# Tuning a nanobody against a cupin domain

A tyrosine, with an aromatic ring for packing and a hydroxyl for hydrogen bonding, lies on a strand of the target, a cupin type-2 domain-containing protein from Coccomyxa. All structures and binding outcomes here were estimated by computation, and none was measured.

Target sequence: MALTVEKWDSNAHGELNRPAMLRKLQNEGYDTTVYTFGPGTVFGDHSHSVDKKDAILGGRFLFRMGGEEVILEPGDQLEVPKGKTHYAACVGSEPVTFVDASRY

Starting nanobody: QVQLVESGGGLVQAGGSLRLSCAASGSSSALNAMGWYRQAPGKQRELVAAILDADYTYYADSVKGRFTLSRDNAKNTVYLQMNSLKPEDTAVYYCNVITDPEYWGQGTQVTVSS

Computed backbone of the complex, before any changes:
């Protein structure tokens, strides 16, 4: 299964920033929560009972699902289907700020 | 606006147990993503355990299987049950609202003697 990373479209949504990302995701029907975690934080294999979207605002976020791996960077967005096991980690030397979006 | 009060720290022998409590007051929406950090002398503060979602509780690898985080929503309180304690668990433990890092408790000392 290939990971499909959605890129930030500045023509559609303007300059990338927190309010713009939150507005975009909320318009897509997500409830949003913003997290900041330090380098080396590891979210081991787990799943959720709801559809999720992770959207990066800062730092580098490694994401692994279905045998595929990607590093997400600011503006990158990735859908995580409910029930799908995935792994994530904050990599690099900077904290990761991301939006954890849930759609029911 | 949110105030966090930690309790339950202390001195314990290796292999022992402690239960930390964090009672929150103020805005109840701040309770959706609560967790525990710890800071040992000379080290950076690290995330130990956090309720990040209705479906997901995070545990650092170093505590997985030994620590259990739970919540009592009626009391606006989270608990950290720490079992099989090791000297390397010695630290000041801080309760924190993960989504708003401005709200920290004052910390509670946990000391594990060998």
């Amino acid at each position: 299964m290939a990971l499909t990373v959605e890129k930030w479209d500045s023509n559609a949504h303007g300059e990338l920033n927190r309010p713009a990302m939150l507005r975009k995701l909320q318009n897509e029907g997500y409830d949003t929560t913003v997290y900041t975690f330090g380098p080396g934080t590891v979210f081991g294999d787990h799943s959720h009972s709801v559809d999720k979207k992770d959207a990066i605002l800062g730092g580098r976020f490694l994401f692994r699902m279905g045998g595929e791996e990607v590093i997400l960077e600011p503006g990158d967005q990735l859908e995580v289907p409910k029930g799908k096991t995935h792994y994530a980690a904050c990599v690099g030397s900077e904290p990761v700020t991301f939006v954890d979006a849930s759609r029911y | 606006q949110v105030q966090l009060v930690e309790s339950g720290g202390g001195l314990v022998q290796a292999g022992g147990s402690l239960r930390l409590s964090c009672a929150a007051s103020g805005s109840s929406s701040a309770l959706n993503a609560m967790g525990w950090y710890r800071q040992a002398p000379g080290k950076q503060r690290e995330l130990v355990a956090a309720i990040l979602d209705a479906d997901y509780t995070y545990y650092a690898d170093s505590v997985k299987g030994r620590f259990t985080l739970s919540r009592d929503n009626a009391k606006n309180t989270v608990y950290l049950q720490m079992n099989s304690l090791k000297p390397e668990d010695t630290a000041v433990y801080y309760c924190n609202v993960i989504t708003d890092p401005e709200y920290w408790g004052q910390g509670t000392q946990v000391t594990v003697s060998s």

Residues are numbered sequentially along each chain, not by an antibody scheme. Each substitution was made in the nanobody and compared with the parent, the best design up to that point. The starting design could not be placed reliably on the target.

## Y to N at position 56

Replacing Y with N at position 56 lowered computed binding. A small amide succeeded an aromatic ring in CDR2, but neither design had a dependable pose, so contacts could not explain the loss.

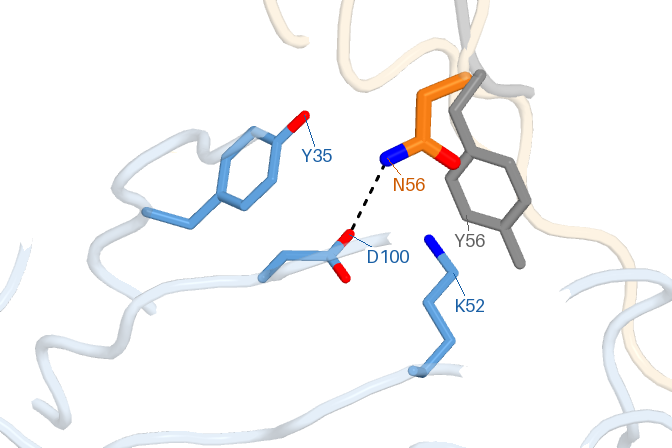
Y to N at position 56 near target Y35, K52 and D100 (blue), with the old side chain (gray) overlaid on the pose of the new (orange). Each close-up shows one of several predicted models, with close polar atoms joined by dashes; the text goes by what most predictions agree on, which may be fewer bonds.

## Y to P at position 56

Y to P at the same position was inferior by the score. Proline removes the ring and restricts the backbone, though with the pose still uncertain, neither effect could be blamed.

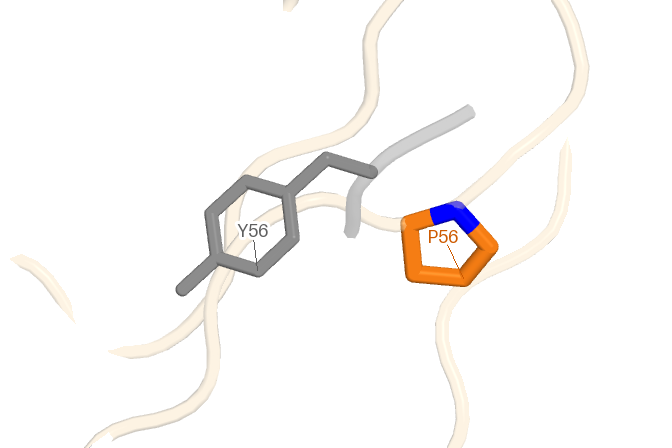
Y to P at position 56, old binder overlaid on the new pose, with no target residue close enough to draw.

## D to N at position 55

The modelled interaction weakened with D to N at position 55. This removed a negative charge from CDR2 while preserving shape, and the placement stayed unresolved.

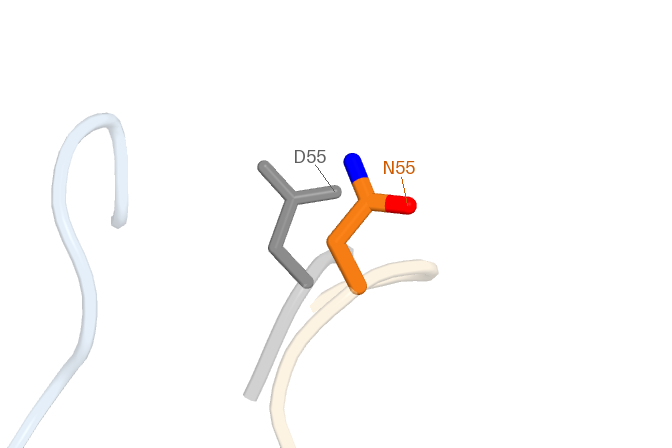
D to N at position 55, old binder overlaid on the new pose, with no target residue in range.

## L to R at position 52

With L to R at position 52, computed binding went down. A long, charged side chain replaced a hydrophobic one in CDR2, and no trustworthy pose emerged.

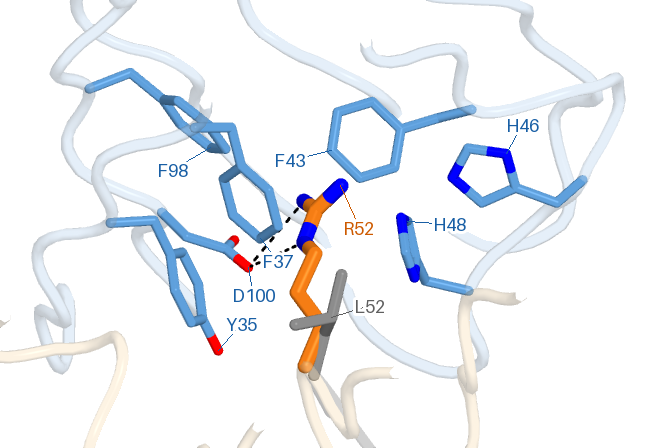
L to R at position 52, with target residues including Y35, F37 and F43.

## L to V at position 52

L to V at position 52 also weakened the modelled interaction. Valine kept the hydrophobic character with less reach, but there were no reliable contacts to compare.

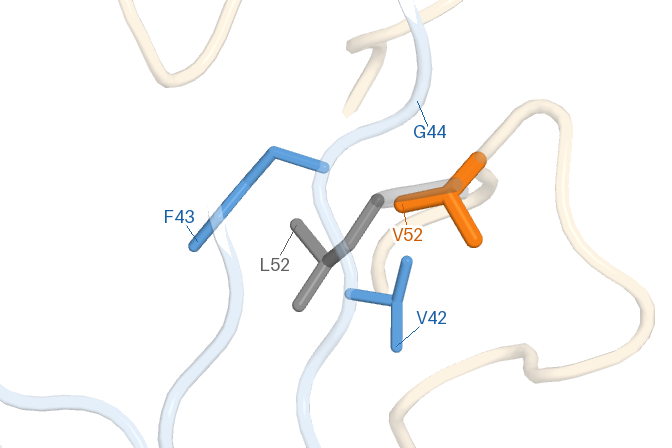
L to V at position 52 near target V42, F43 and G44, old binder overlaid on the new pose.

## Y to K at position 58

The variant with Y to K at position 58 scored below the parent. It traded a flat CDR2 ring for a flexible, positive side chain and left the docking unsettled.

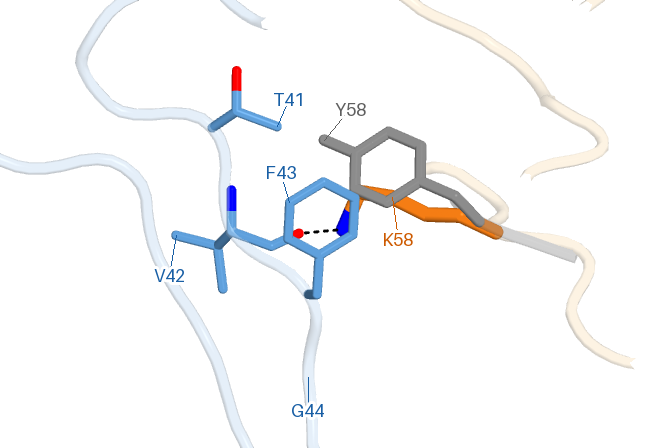
Y to K at position 58, with target T41, V42, F43 and G44.

## D to H at position 55

Computed binding fell with D to H at position 55. The bulkier imidazole, like the amide before it, brought no credible pose.

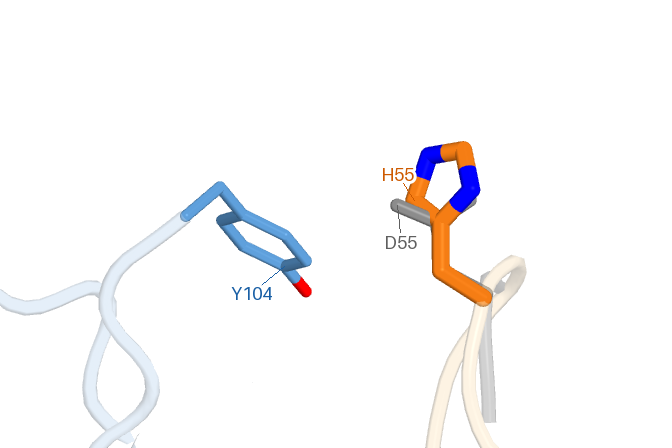
D to H at position 55 near target Y104, old binder overlaid on the new pose.

## L to G at position 52

L to G at position 52 was inferior by the score, again without a reliable placement. Since arginine, valine and glycine had all lost ground, leucine's combination of size and hydrophobicity may have mattered. The starting design remained the parent.

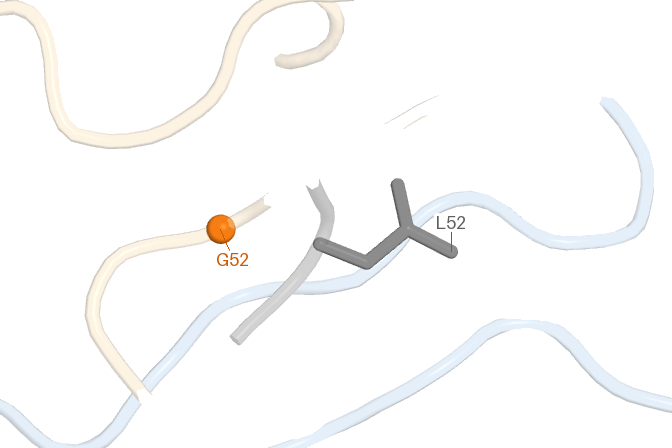
L to G at position 52, old binder overlaid on the new pose, with no target residue near enough to show.

## A to N at position 33

A to N at position 33 strengthened the modelled interaction, and a credible pose appeared. The new CDR1 asparagine packed against target Y35 and hydrogen bonded to it. Alanine's methyl group cannot form such a bond, so the amide probably helped fix the orientation. This variant became the parent.

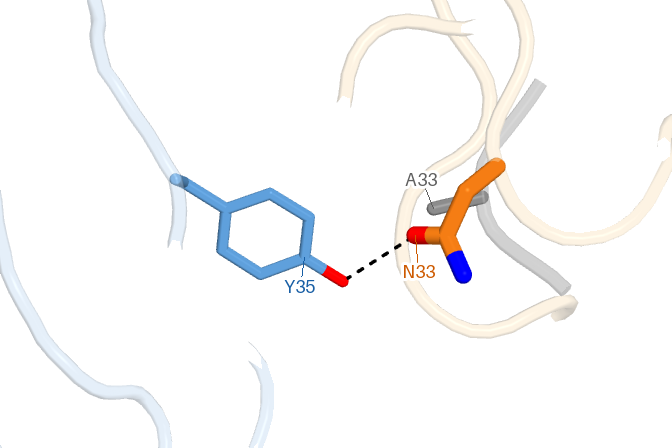
A to N at position 33, with target Y35.

## T to N at position 99

Computed binding went down with T to N at position 99. Both residues rested against target Y35 from CDR3, so the contacts did not explain the difference, and threonine stayed.

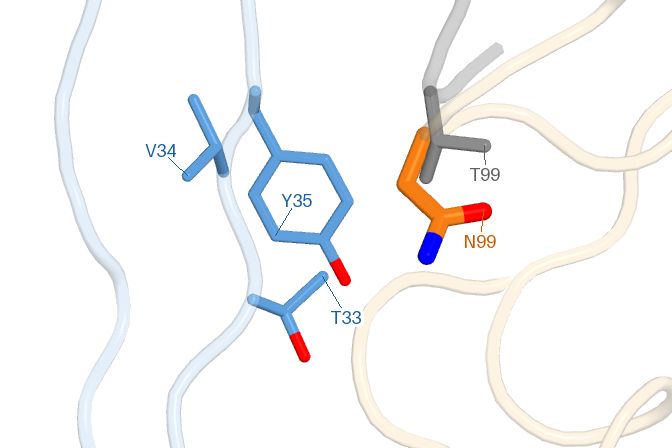
T to N at position 99, with target T33, V34 and Y35.

## D to Y at position 55

D to Y at position 55 made the modelled interaction much weaker. The aspartate had only grazed target H48, yet with tyrosine the pose became unreliable. All three replacements here had removed the negative charge, suggesting that it mattered more than this light contact implied.

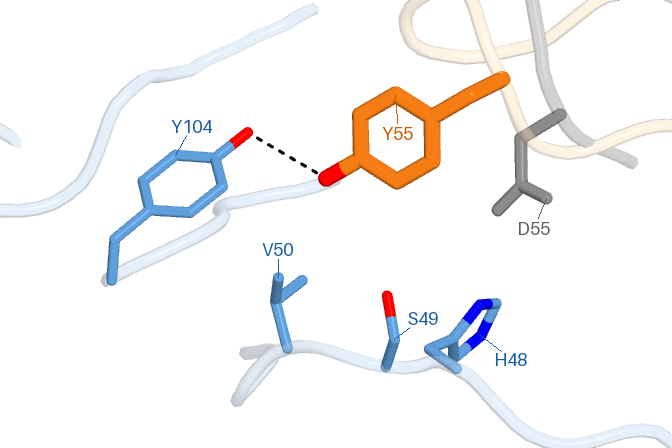
D to Y at position 55, with target H48, S49, V50 and Y104.

## D to N at position 53

The variant with D to N at position 53 was superior by the score and became the parent. The CDR2 aspartate had formed a salt bridge with target K52, but had also sat near the like charge of target D100. Asparagine gave up the salt bridge, kept a backbone hydrogen bond to target Y35, and added hydrogen bonds to target T33, Y35 and D100. Turning a repulsion into a bond apparently outweighed the lost ion pair.

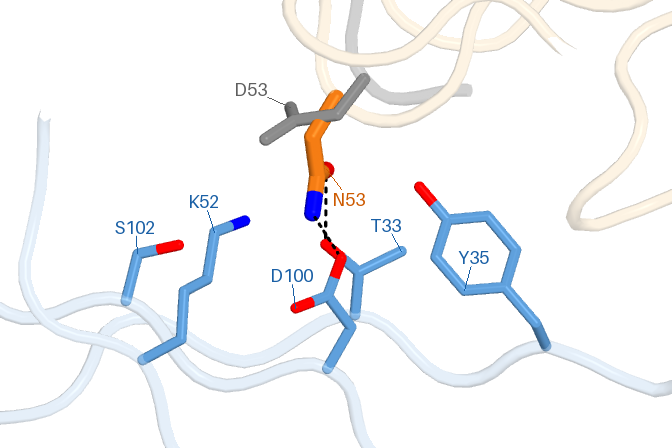
D to N at position 53, with target residues including T33, Y35, K52 and D100.

## Y to R at position 58

Computed binding dropped sharply with Y to R at position 58. The tyrosine had lain against target T41 and F43, whereas arginine left no dependable pose. Together with the lysine result, this suggested that the patch suited a ring better than a flexible cation.

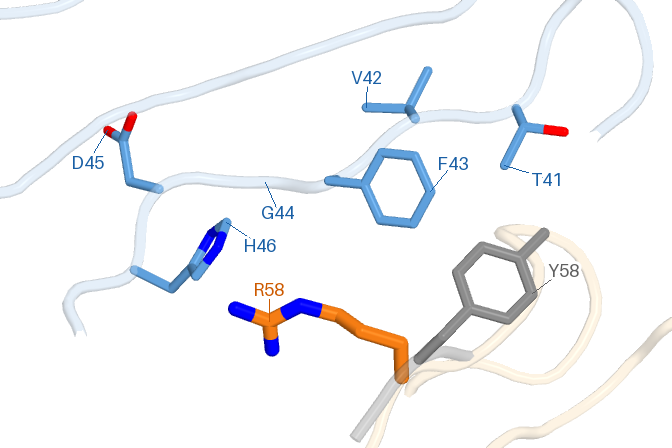
Y to R at position 58, overlaid on the earlier design's pose, with target residues including T41, V42 and F43.

## T to S at position 99

T to S at position 99 made the modelled interaction much stronger and was carried forward. Serine still packed on target Y35, while its neighbours gained contacts: binder I98 with target F37, and binder D100 with target V34. Losing one methyl group plausibly let CDR3 settle closer to the strand.

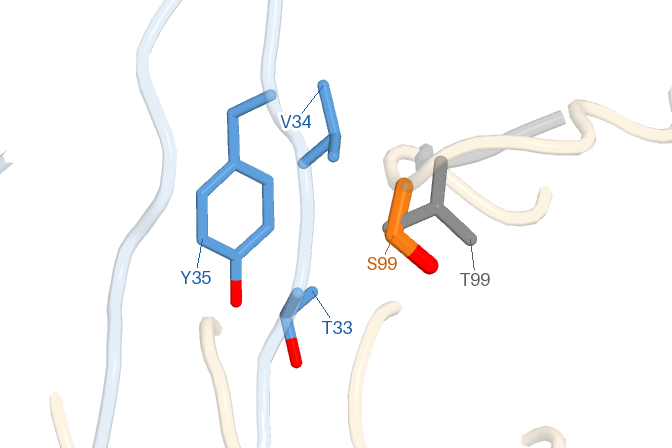
T to S at position 99, with target T33, V34 and Y35.

## N to W at position 53

N to W at position 53 was far inferior by the score. Tryptophan kept the backbone bond to target Y35 and touched target Y35, F43, H46, H48, F98 and D100, but lost the amide's hydrogen bonds. Broader contact seemingly could not replace well-matched polar partners.

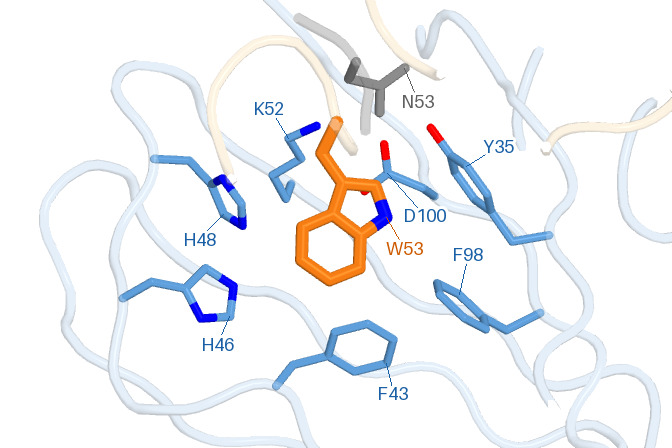
N to W at position 53, with target residues including Y35, F43, H46, H48 and D100.

## S to L at position 99

With S to L at position 99, computed binding fell steeply. Serine had fitted against target Y35, but the leucine variant could not be placed with confidence. Limited room would account for the whole series, in which serine surpassed threonine while the larger asparagine and leucine both trailed their parents.

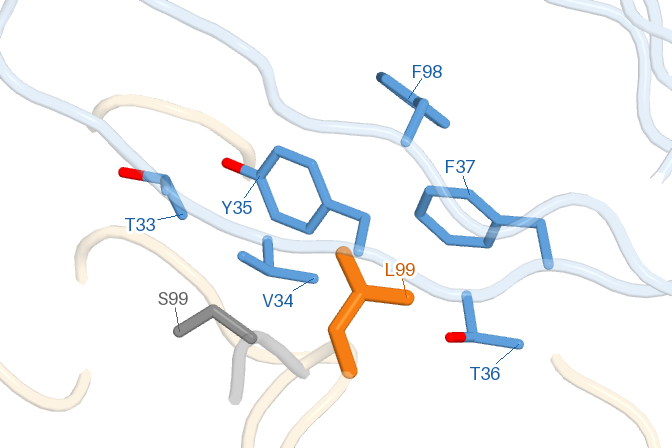
S to L at position 99, overlaid on the earlier design's pose, with target residues including V34, Y35 and F37.

## I to V at position 98

Computed binding went up with I to V at position 98, and the substitution was kept. The shorter CDR3 side chain preserved packing on target Y35 and F37, and binder Y58 gained a contact with target V42. The trimming may have allowed a snugger fit across the interface.

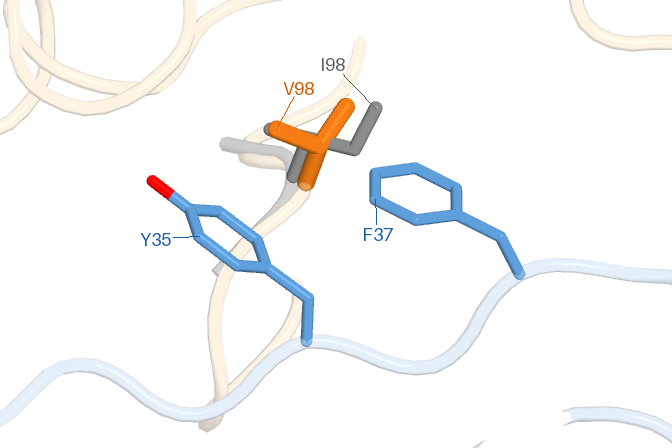
I to V at position 98, with target Y35 and F37.

## The resulting design

The best design combined A to N at position 33, D to N at position 53, V in place of I at position 98, and T to S at position 99. It was far superior to the start by the score, and its interface was predicted with confidence.

Final nanobody: QVQLVESGGGLVQAGGSLRLSCAASGSSSALNNMGWYRQAPGKQRELVAAILNADYTYYADSVKGRFTLSRDNAKNTVYLQMNSLKPEDTAVYYCNVVSDPEYWGQGTQVTVSS

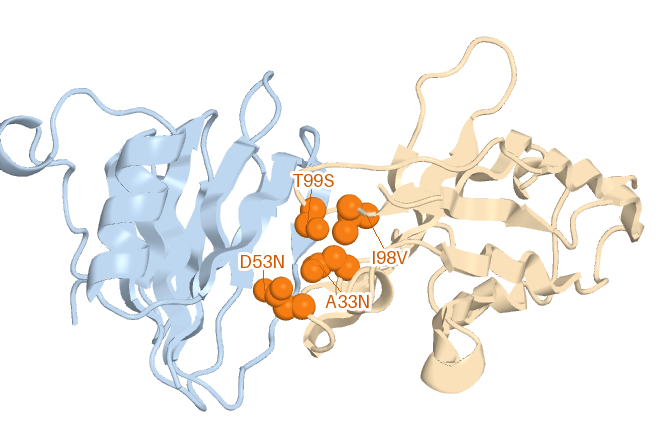
The final complex, with the target in pale blue, the binder in pale orange and the substituted side chains as orange spheres.

## What this target wants from a binder

The predictions favored a binder built around target Y35. Asparagines at binder positions 33 and 53 hydrogen bonded to it, the latter also reaching target T33 and D100. Compact CDR3 residues, V98 and S99, packed against it, while binder D100 paired with target R18 and made a backbone hydrogen bond with target V34.

Hydrophobic and aromatic side chains covered the adjoining surface. Binder L52 met target Y35, F37 and F43, and framework L47, never varied, met target F37. Binder Y58 lay across target T41, V42 and F43, while binder Y56 packed on target F43 and H46 and bonded to the backbone of target G44. Binder D55 hydrogen bonded to target H48. The evidence for positions 52 and 56 was less direct, since they were varied only before a reliable pose existed.

The predictions disfavored a negative charge or a large ring at position 53, bulk at 99, a positive charge at 58, and every replacement tried for binder L52, D55 and Y56.